# Antibody Fv design against a DUF357 domain-containing protein

Target, a DUF357 domain-containing protein: MNQRERIEKDLTMFEERLEKIDLSRASKIVFIAVAMAKQYHSDAKYYLEKKDYFTAFGCINYAHGLLDAHLKIKNKKEKKKKG

Starting Fv, numbered sequentially along the heavy (H:) and light (L:) chains, with unprefixed residues belonging to the target: VH: QVQLQQSGPEVVKPGASVKMSCKASGYTFTDYLMHWVRQKPGQGLDWIGYINASSGYTDYDEKFKGKATLTSDTSTSTAYMELSSLRSEDTAVYYCARSLFPYSPSAILQYWGQGTLVTVSS VL: DIVMTQSPDSLAVSLGERVTMNCKSSQSLYNSKLGVDYLAWYQQKPGQSPKLLIYWTFIRASGVPDRFSGSGSGTDFTLTISSVQAEDVAVYYCQQTHYTGTFGGGTKLEIK

Predicted starting complex, target first:
């Protein structure tokens, strides 16, 4: 898998992950973090079209990282609430 | 504390070139894009373009291609803009401004320099 | 090319009044796949550099007072100042941020 193909896969994966997130009751902090993730996804696409693969890859990984952090915090709060 | 210190005012004749500077401090210079914005006397804001300090990549608004050249020196944390073939309508204040988010080319401009006045007169 | 049009060109209000000013883009700033509008607002006080007030339509930048709020979507956006104070005398600019940074023409706010 070349650099472009890897980045395109990560872009698609981000979109699929985002579709599964319910923001209708998201806190302001969660909404901002997800908006940041969306911005970096768009930035990765921008850099991909410019053939700046290093920066594009950094951006899309950062976008995924923001989603990962949010999901981990949400799961911890939900576990604590049930316990 | 993020600071953008711009070079002093320039008075030049038509046809000349000018190179101005924007020295950054208080953050990692290579993590952010530096944008440039023009404001003619009594008028609004015109986006000129940006430079990615880490890669050297630039992008310009179409009307500034061939007029503005953006460079940077990472060893001094300084961004530069050179304006060529100056005419009286290029008289303006020129701002450098740093993007809000690292690496992002989105033109959300959180920190601004004080501006450099360029006056083009015969 | 995206054109950003602001209205009114100027307005004068009394201290404590609610102020609304408008920004219209020639193309939608809404990314339907991501659900984000790429719109920012700036304040420029006389003799000063511009200051970021709002980004992504309604997110206040750090240190911006609660009386400033943004709204809108797609092509139509609004900046509201809930209770105008003397220090709010400025020109206000909207800007599309994706990725050419195009600014509107500005709305000048004065106190009667």
């Amino acid at each position: 898998m070349n650099q472009r193909e890897r980045i395109e896969k990560d872009l698609t994966m981000f979109e699929e992950r985002l579709e599964k997130i319910d923001l209708s009751r998201a806190s302001k902090i969660v909404f901002i973090a997800v908006a940041m993730a969306k911005q970096y996804h768009s930035d990765a696409k921008y850099y991909l079209e410019k053939k700046d693969y290093f920066t594009a890859f950094g951006c899309i990984n950062y976008a995924h990282g923001l989603l990962d952090a949010h999901l981990k915090i949400k799961n911890k709060k939900e576990k604590k609430k049930k316990g | 504390q993020v600071q953008l210190q711009q070079s002093g005012p320039e008075v030049v004749k038509p046809g000349a070139s000018v190179k101005m500077s924007c020295k950054a401090s208080g953050y990692t210079f290579t993590d952010y894009l530096m944008h440039w914005v023009r404001q003619k006397p009594g008028q609004g804001l015109d986006w000129i373009g940006y430079i990615n300090a880490s890669s050297g990549y630039t992008d310009y608004d179409e009307k500034f291609k061939g007029k503005a050249t953006l460079t940077s020196d990472t060893s001094t944390s300084t961004a530069y803009m050179e304006l060529s073939s100056l005419r009286s309508e290029d008289t303006a204040v020129y701002y450098c401004a740093r993007s809000l988010f690292p690496y992002s080319p989105s033109a959300i401009l959180q920190y601004w320099g004080q501006g450099t006045l360029v006056t083009v007169s015969s | 090319d995206i054109v950003m049009t602001q209205s009114p060109d100027s307005l004068a209000v009394s201290l404590g009044e609610r102020v609304t000013m408008n920004c219209k883009s020639s193309q939608s700033l809404y990314n339907s796949k991501l659900g984000v509008d790429y719109l920012a607002w700036y304040q420029q006080k006389p003799g000063q550099s511009p200051k970021l007030l709002i980004y992504w339509t309604f997110i206040r930048a750090s240190g911006v007072p609660d009386r400033f709020s943004g709204s809108g979507s797609g092509t139509d956006f609004t900046l509201t100042i809930s209770s105008v104070q003397a220090e709010d005398v400025a020109v206000y600019y909207c800007q599309q941020t994706h990725y050419t940074g195009t600014f509107g023409g500005g709305t000048k706010l004065e106190i009667k």

All structures and binding effects here are model predictions, and experiments might show something different.

## Trial 1

The edit is tyrosine in place of L:Phe58, a CDR-L2 residue that rests against the target's Phe31. The variant is predicted to bind worse than the starting design, which remains the incumbent, or best design so far. Tyrosine only grazes Phe31, so looser aromatic packing may contribute to the drop.

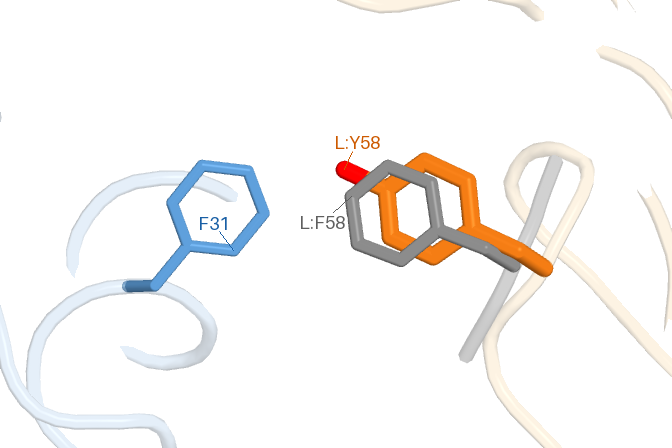
Tyrosine (orange) in place of L:Phe58 (gray), beside the target's Phe31 (blue). Throughout, dashed lines are the polar contacts of just the one model drawn; the text counts only contacts that most of the models share.

## Trial 2

Leucine goes in place of H:Tyr57 in CDR-H2, where the ring makes only glancing contact with Asp52. This design ranks better and becomes the incumbent.

The leucine packs against Tyr47 and Lys50, and nearby H:Ser55 gains a hydrogen bond to Asp52. A compact aliphatic group probably fits the Tyr47 ring and the hydrocarbon stem of Lys50 better than tyrosine does. The gain comes despite lost packing of L:Val36 on Lys38 and L:Tyr38 on Gln39.

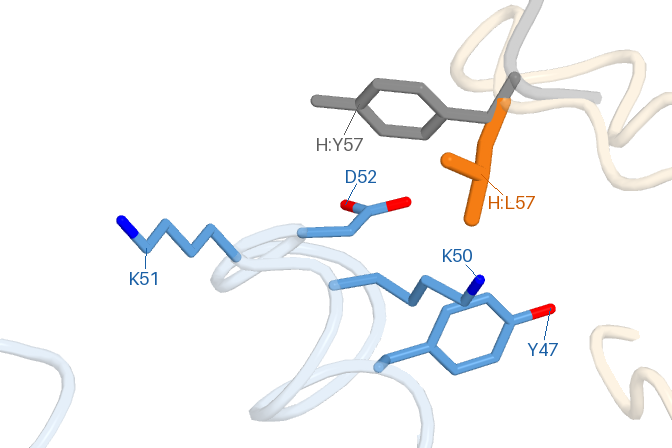
Leucine in place of H:Tyr57, with Tyr47, Lys50, Lys51 and Asp52.

## Trial 3

Phenylalanine is tried in place of H:Tyr103, a CDR-H3 residue whose backbone hydrogen-bonds to Tyr47. The edit is predicted to be tolerated, with no gain to carry forward. The backbone bond persists, suggesting that the hydroxyl contributes little.

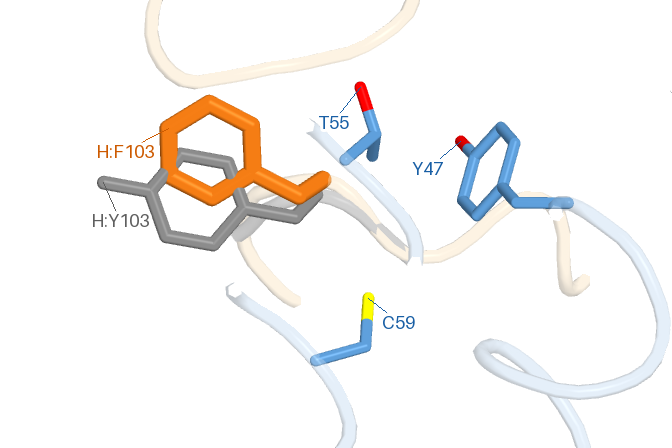
Phenylalanine in place of H:Tyr103, with Tyr47, Thr55 and Cys59.

## Trial 4

This trial combines proline in place of H:Phe101, asparagine in place of H:Pro105 and valine in place of L:Leu34. In the incumbent, H:Phe101 lies against Met36, and H:Pro105 against Asp43, Tyr46 and Tyr47. L:Leu34 packs on Lys38 and Gln39, with a backbone hydrogen bond to Lys38. The variant ranks about level, so the incumbent stays.

H:Pro101 reaches Tyr40 as well as Met36, L:Val34 adds Ala35 but loses the backbone bond, and L:Tyr38 bonds to Gln39. Meanwhile, H:Asn105 gives up Asp43, and H:Asp59 loses its links to Tyr46 and Lys50. Gains and losses may cancel.

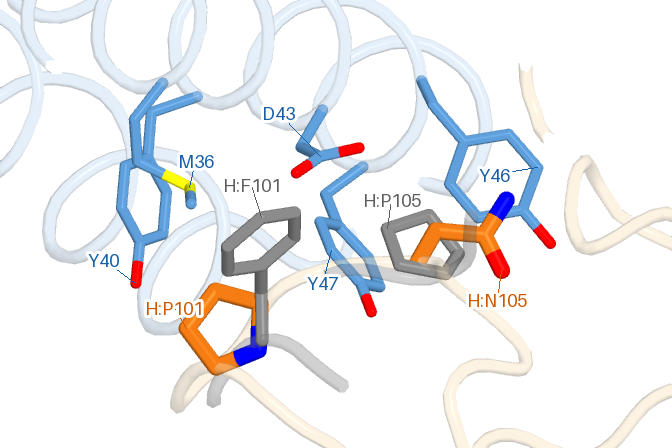
Asparagine in place of H:Pro105 and proline in place of H:Phe101, with Met36, Tyr40, Asp43, Tyr46 and Tyr47.

## Trial 5

The edit is glutamine in place of L:Lys33 in CDR-L1. The lysine hydrogen-bonds to Lys38 through its backbone and holds its positive charge near that of Lys45. Predicted binding is essentially unchanged, and the edit is not kept. Glutamine preserves the bond and removes the like-charge pairing, which suggests that the repulsion costs little.

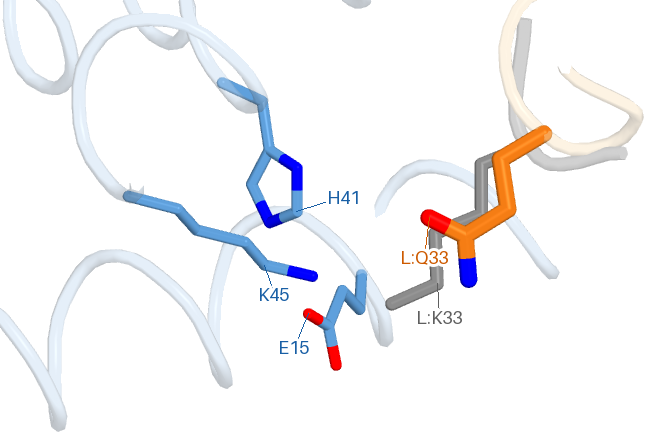
Glutamine in place of L:Lys33, with Glu15, His41 and Lys45.

## Trial 6

The edits are lysine in place of H:Asn52, leucine in place of H:Asp59 and valine in place of H:Pro105. H:Asn52 only brushes Tyr47, Asp52 and Thr55. H:Asp59 hydrogen-bonds to Tyr46 and forms a salt bridge with Lys50, while H:Pro105 sits against Asp43, Tyr46 and Tyr47. The set is predicted to be tolerated but does not displace the incumbent.

H:Lys52 forms a salt bridge with Asp52, bonds to Thr55 and packs against Tyr47 and Thr55. H:Val105 retains the tyrosine contacts and makes a backbone bond to Asp43, but H:Leu59 loses the aspartate's polar links. One salt bridge is thus traded for another, plausibly for no net benefit.

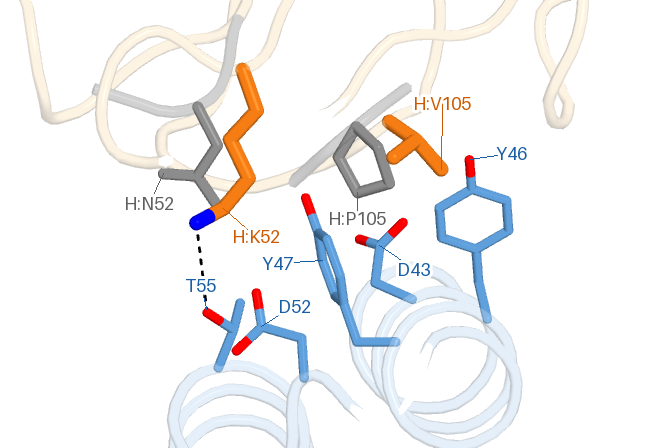
Valine in place of H:Pro105 and lysine in place of H:Asn52, with Asp43, Tyr46, Tyr47, Asp52 and Thr55.

## Trial 7

Alanine goes in place of H:Ser54, a CDR-H2 residue without consistent target contact. The ranking hardly moves, and serine stays. Alanine does not engage the target either, which probably explains the indifference.

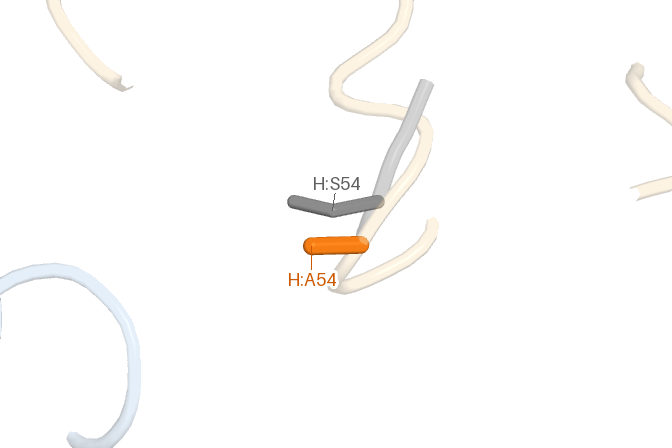
Alanine in place of H:Ser54, with no target residue near enough to show.

## Trial 8

Tyrosine in place of L:Phe58 is tried again, now in the design carrying H:Leu57, where the phenylalanine still lies against Phe31. This time the edit is predicted to be tolerated, though it is not adopted.

Contact with Phe31 fades as in trial 1, but H:Leu57 now reaches Asp52 and L:Tyr99 bonds to Gln39. These distant gains may offset the loss, or the Phe31 contact may matter only modestly.

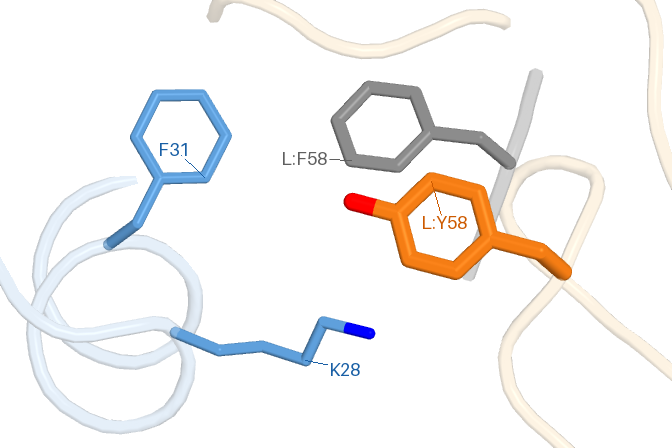
Tyrosine in place of L:Phe58, with Lys28 and Phe31.

## Trial 9

The edit is tyrosine in place of H:Leu33, a CDR-H1 residue in marginal contact with Tyr47. The variant is expected to be a far weaker binder and is discarded. No reliable bound arrangement is predicted, so contacts cannot explain the drop. One possibility is that the larger, rigid ring has no room beside Tyr47.

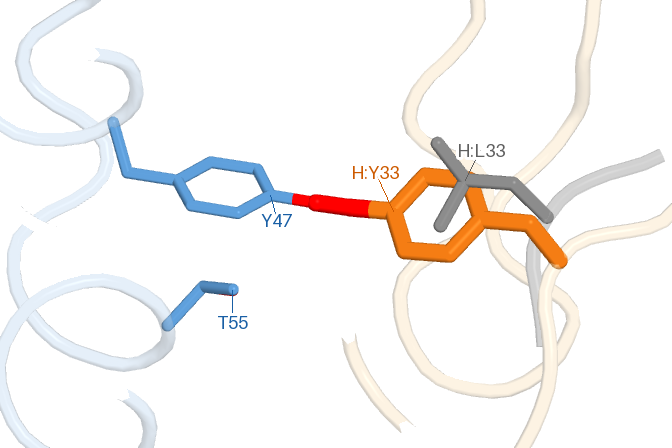
Tyrosine in place of H:Leu33, with Tyr47 and Thr55.

## Trial 10

CDR-H3 receives methionine in place of H:Phe101, tryptophan in place of H:Tyr103 and tyrosine in place of H:Ser104. The old residues supply, respectively, packing on Met36, a backbone bond to Tyr47 and a hydrogen bond to Asp43. Together the edits are predicted to be damaging, and the incumbent stands.

H:Met101 adds contact with Tyr40, and H:Trp103 with Thr55 and Gly58. However, H:Tyr104 lies against Gln39 with no bond to Asp43. Hydrogen bonds also disappear from L:Tyr99 to Ser42 and the Asp43 backbone, and from H:Asp59 to Tyr46. Added bulk may disturb the polar contacts around Asp43, though no single edit can be blamed.

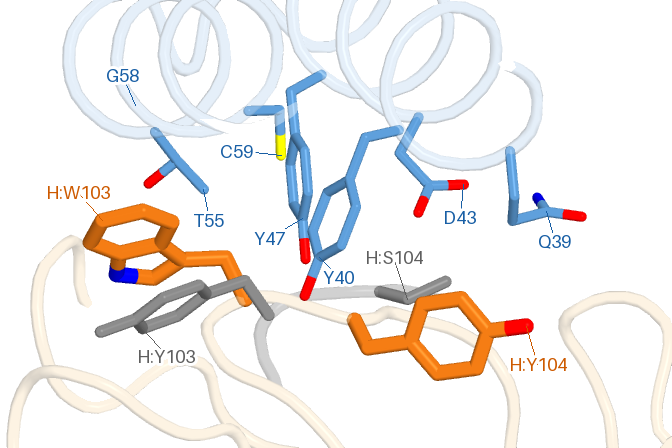
Tryptophan in place of H:Tyr103 and tyrosine in place of H:Ser104, with target residues including Gln39, Asp43, Tyr47, Thr55 and Gly58.

## Trial 11

Glutamate is tried in place of L:Lys33, which has its backbone bond to Lys38 and its charge near Lys45. The variant ranks about the same and is not retained. Glutamate keeps the bond and makes a salt bridge with Lys45. Together with trial 5, this suggests that charge matters little here, perhaps because water screens it.

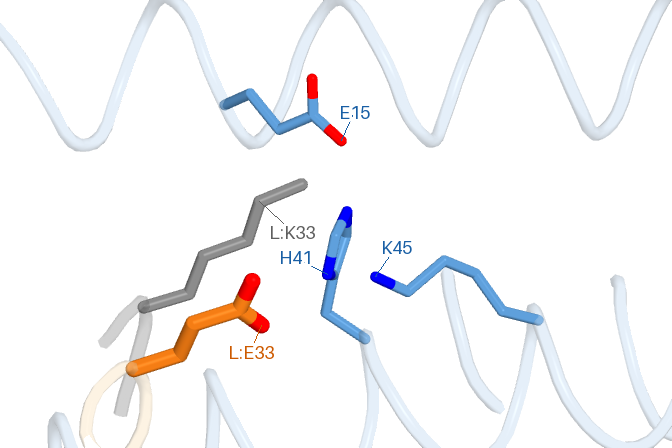
Glutamate in place of L:Lys33, with Glu15, His41 and Lys45.

## Trial 12

Tyrosine is tried in place of L:Lys33, the same residue bonded to Lys38 and close to Lys45. The edit is predicted to be advantageous and joins H:Leu57 in the incumbent.

The backbone bond remains, while the ring packs against Leu18 and Lys38 and the side chain hydrogen-bonds to His41. Neither glutamine nor glutamate makes these additional contacts, so they are a likelier cause than removal of the positive charge. They apparently outweigh the loss of bonds from H:Asp59 to Tyr46 and from L:Tyr99 to Ser42 and the Asp43 backbone. Those same losses are therefore unlikely to explain trial 10 alone.

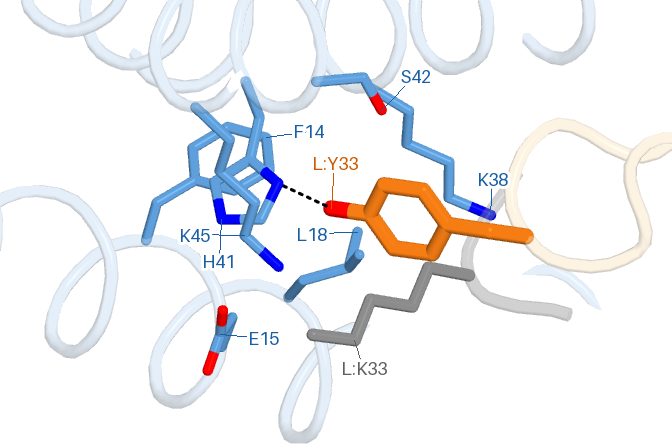
Tyrosine in place of L:Lys33, with target residues including Leu18, Lys38, His41 and Lys45.

## Trial 13

Methionine goes in place of L:Val36, a CDR-L1 residue that just skims Ala35. Predicted binding is similar, so valine stays. The longer side chain lies against Phe31 and Ala35, and L:Leu34 also reaches Ala35. The cost of ordering a flexible methionine may consume what the packing offers.

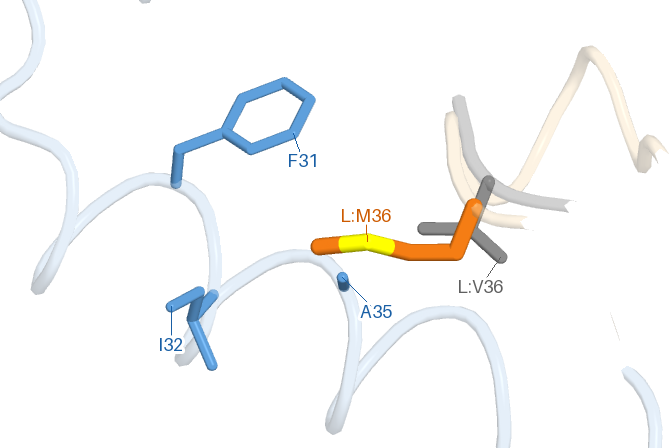
Methionine in place of L:Val36, with Phe31, Ile32 and Ala35.

## Trial 14

The edit is serine in place of H:Asp31, which sits in CDR-H1 without lasting contact with the target. It is predicted to be neutral, leaving the incumbent unchanged. Serine also finds no partner, so this position appears to lie outside the interface.

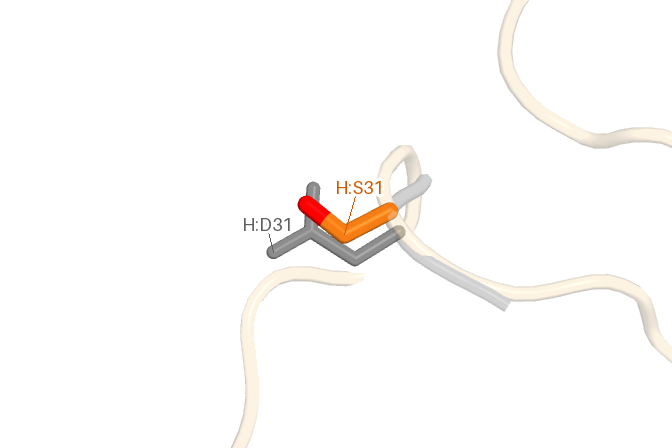
Serine in place of H:Asp31, with no target residue near enough to show.

## Trial 15

This trial combines histidine in place of H:Phe101, isoleucine in place of H:Tyr103 and valine in place of L:Leu34. Beforehand, H:Phe101 touches Met36 and Gln39, H:Tyr103 has its backbone bond to Tyr47, and L:Leu34 lies against Lys38 and Gln39. The variant is predicted to bind better, and all three edits enter the incumbent.

H:Ile103 keeps the backbone bond and settles against Thr55, Gly58, Cys59 and Tyr62, while neighboring H:Pro102 also gains Tyr62. H:His101 retains only Met36, L:Val34 adds Ala35, and L:Tyr38 regains its packing on Gln39. Isoleucine is a plausible contributor, since a branched side chain could fill the hollow that Gly58 leaves on the helix surface. No variant isolates it, however, so the credit belongs to the set.

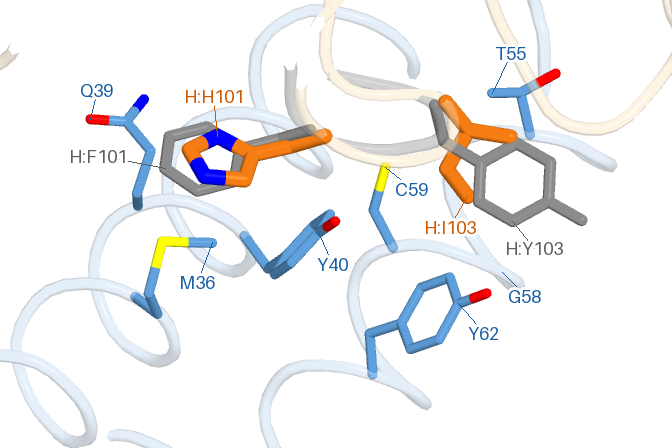
Isoleucine in place of H:Tyr103 and histidine in place of H:Phe101, with target residues including Met36, Thr55, Gly58, Cys59 and Tyr62.

## Trial 16

Threonine goes in place of H:Asn52, which by now hydrogen-bonds to Asp52 and Thr55. The edit is predicted to be tolerated but is not carried forward. Threonine makes only faint contact with Tyr47, Asp52 and Thr55, and packing of H:Leu57 on Asp52 and H:His101 on Met36 is lost. The contacts do not explain why the ranking holds.

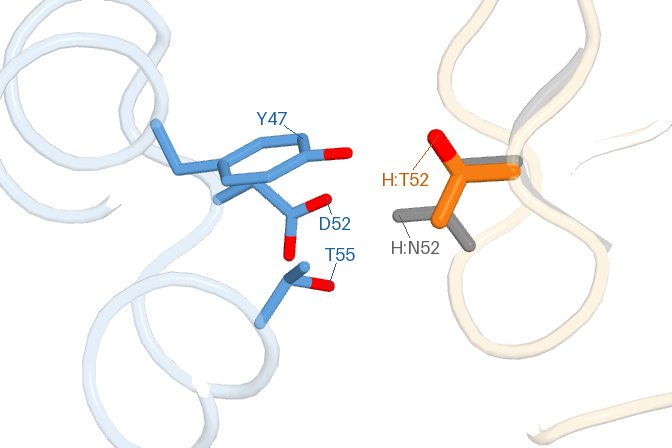
Threonine in place of H:Asn52, with Tyr47, Asp52 and Thr55.

## Trial 17

The edits are phenylalanine in place of H:Tyr50, arginine in place of L:Trp56 and threonine in place of L:Tyr99. H:Tyr50 packs against and hydrogen-bonds to Tyr46, and L:Trp56 covers Ala35, Met36 and Gln39. L:Tyr99 bonds to Asp43 and rests against Asp43 and Tyr46. The combination ranks worse and is dropped.

H:Phe50 keeps the packing but lacks the bonding hydroxyl. L:Arg56 scarcely reaches Met36 and Gln39, L:Thr99 has no stable contact, and L:Ile59 loses Ile32. A charged, flexible arginine is probably a poor substitute for a broad ring on this largely nonpolar patch, although the edits are not separated here.

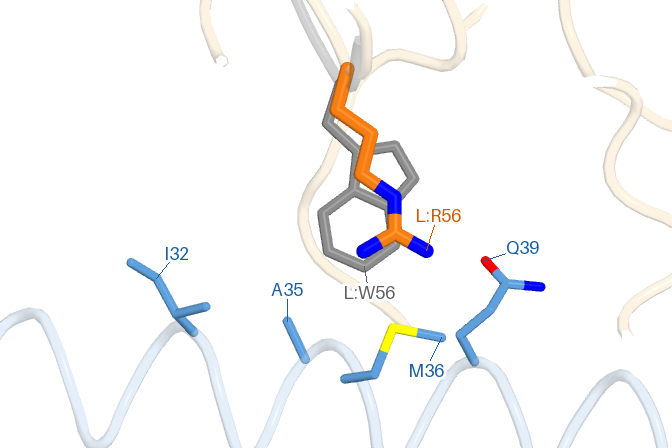
Arginine in place of L:Trp56, with Ile32, Ala35, Met36 and Gln39.

## Trial 18

Glutamate is tried in place of L:Tyr99, the CDR-L3 residue that bonds to Asp43 and packs against it and Tyr46. The variant ranks on a par with the incumbent, which stays. Glutamate makes no persistent contact, so the tyrosine's interactions seem dispensable. That points toward L:Arg56 or H:Phe50 as the problem in trial 17, without proving it.

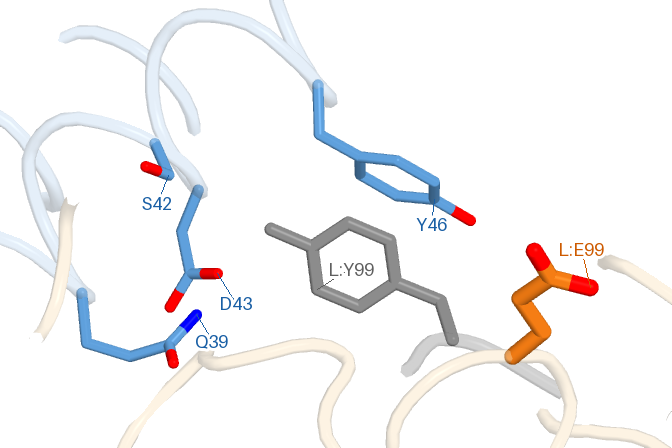
Glutamate in place of L:Tyr99, with Gln39, Ser42, Asp43 and Tyr46.

## Final design

The best design is the incumbent from trial 15, carrying H:Leu57, H:His101, H:Ile103, L:Tyr33 and L:Val34. It ranks far better than the start, and its interface is predicted with confidence.

Final sequence: VH: QVQLQQSGPEVVKPGASVKMSCKASGYTFTDYLMHWVRQKPGQGLDWIGYINASSGLTDYDEKFKGKATLTSDTSTSTAYMELSSLRSEDTAVYYCARSLHPISPSAILQYWGQGTLVTVSS VL: DIVMTQSPDSLAVSLGERVTMNCKSSQSLYNSYVGVDYLAWYQQKPGQSPKLLIYWTFIRASGVPDRFSGSGSGTDFTLTISSVQAEDVAVYYCQQTHYTGTFGGGTKLEIK

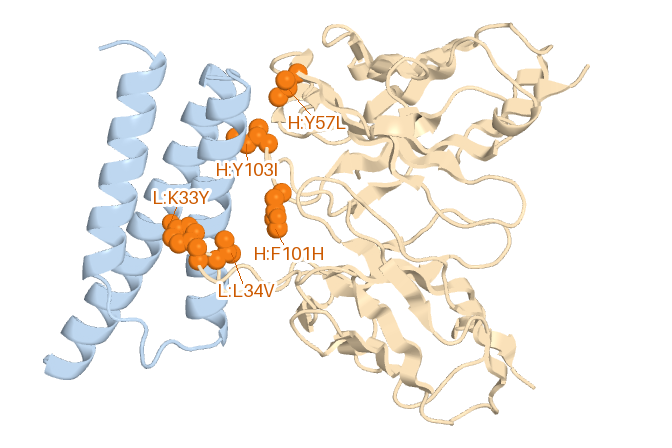
The final complex, with the target pale blue, the binder pale orange and side chains that differ from the start as orange spheres.

## What this target wants from a binder

The predictions favor well-fitted packing along the target's helices. The clearest cases are a compact aliphatic residue at H:57, against Tyr47 and Lys50, and a hydrogen-bonding aromatic at L:33, against Leu18, Lys38 and His41. A branched hydrophobe at H:103, facing Thr55, Gly58, Cys59 and Tyr62, is favored in company with H:His101 and L:Val34.

They also favor retaining the broad ring of L:Trp56 over Ala35 and Met36, the small hydroxyl side chain of H:Ser104 at Asp43, and H:Tyr50 at Tyr46, although this evidence comes from combined edits.

The predictions argue most strongly against tyrosine at H:33, and tyrosine at L:58 is neutral at best. They show no benefit from tuning charge at L:33, lengthening L:36 to methionine, or the edits at noncontacting H:31 and H:54. An added contact or salt bridge does not by itself mean better predicted binding.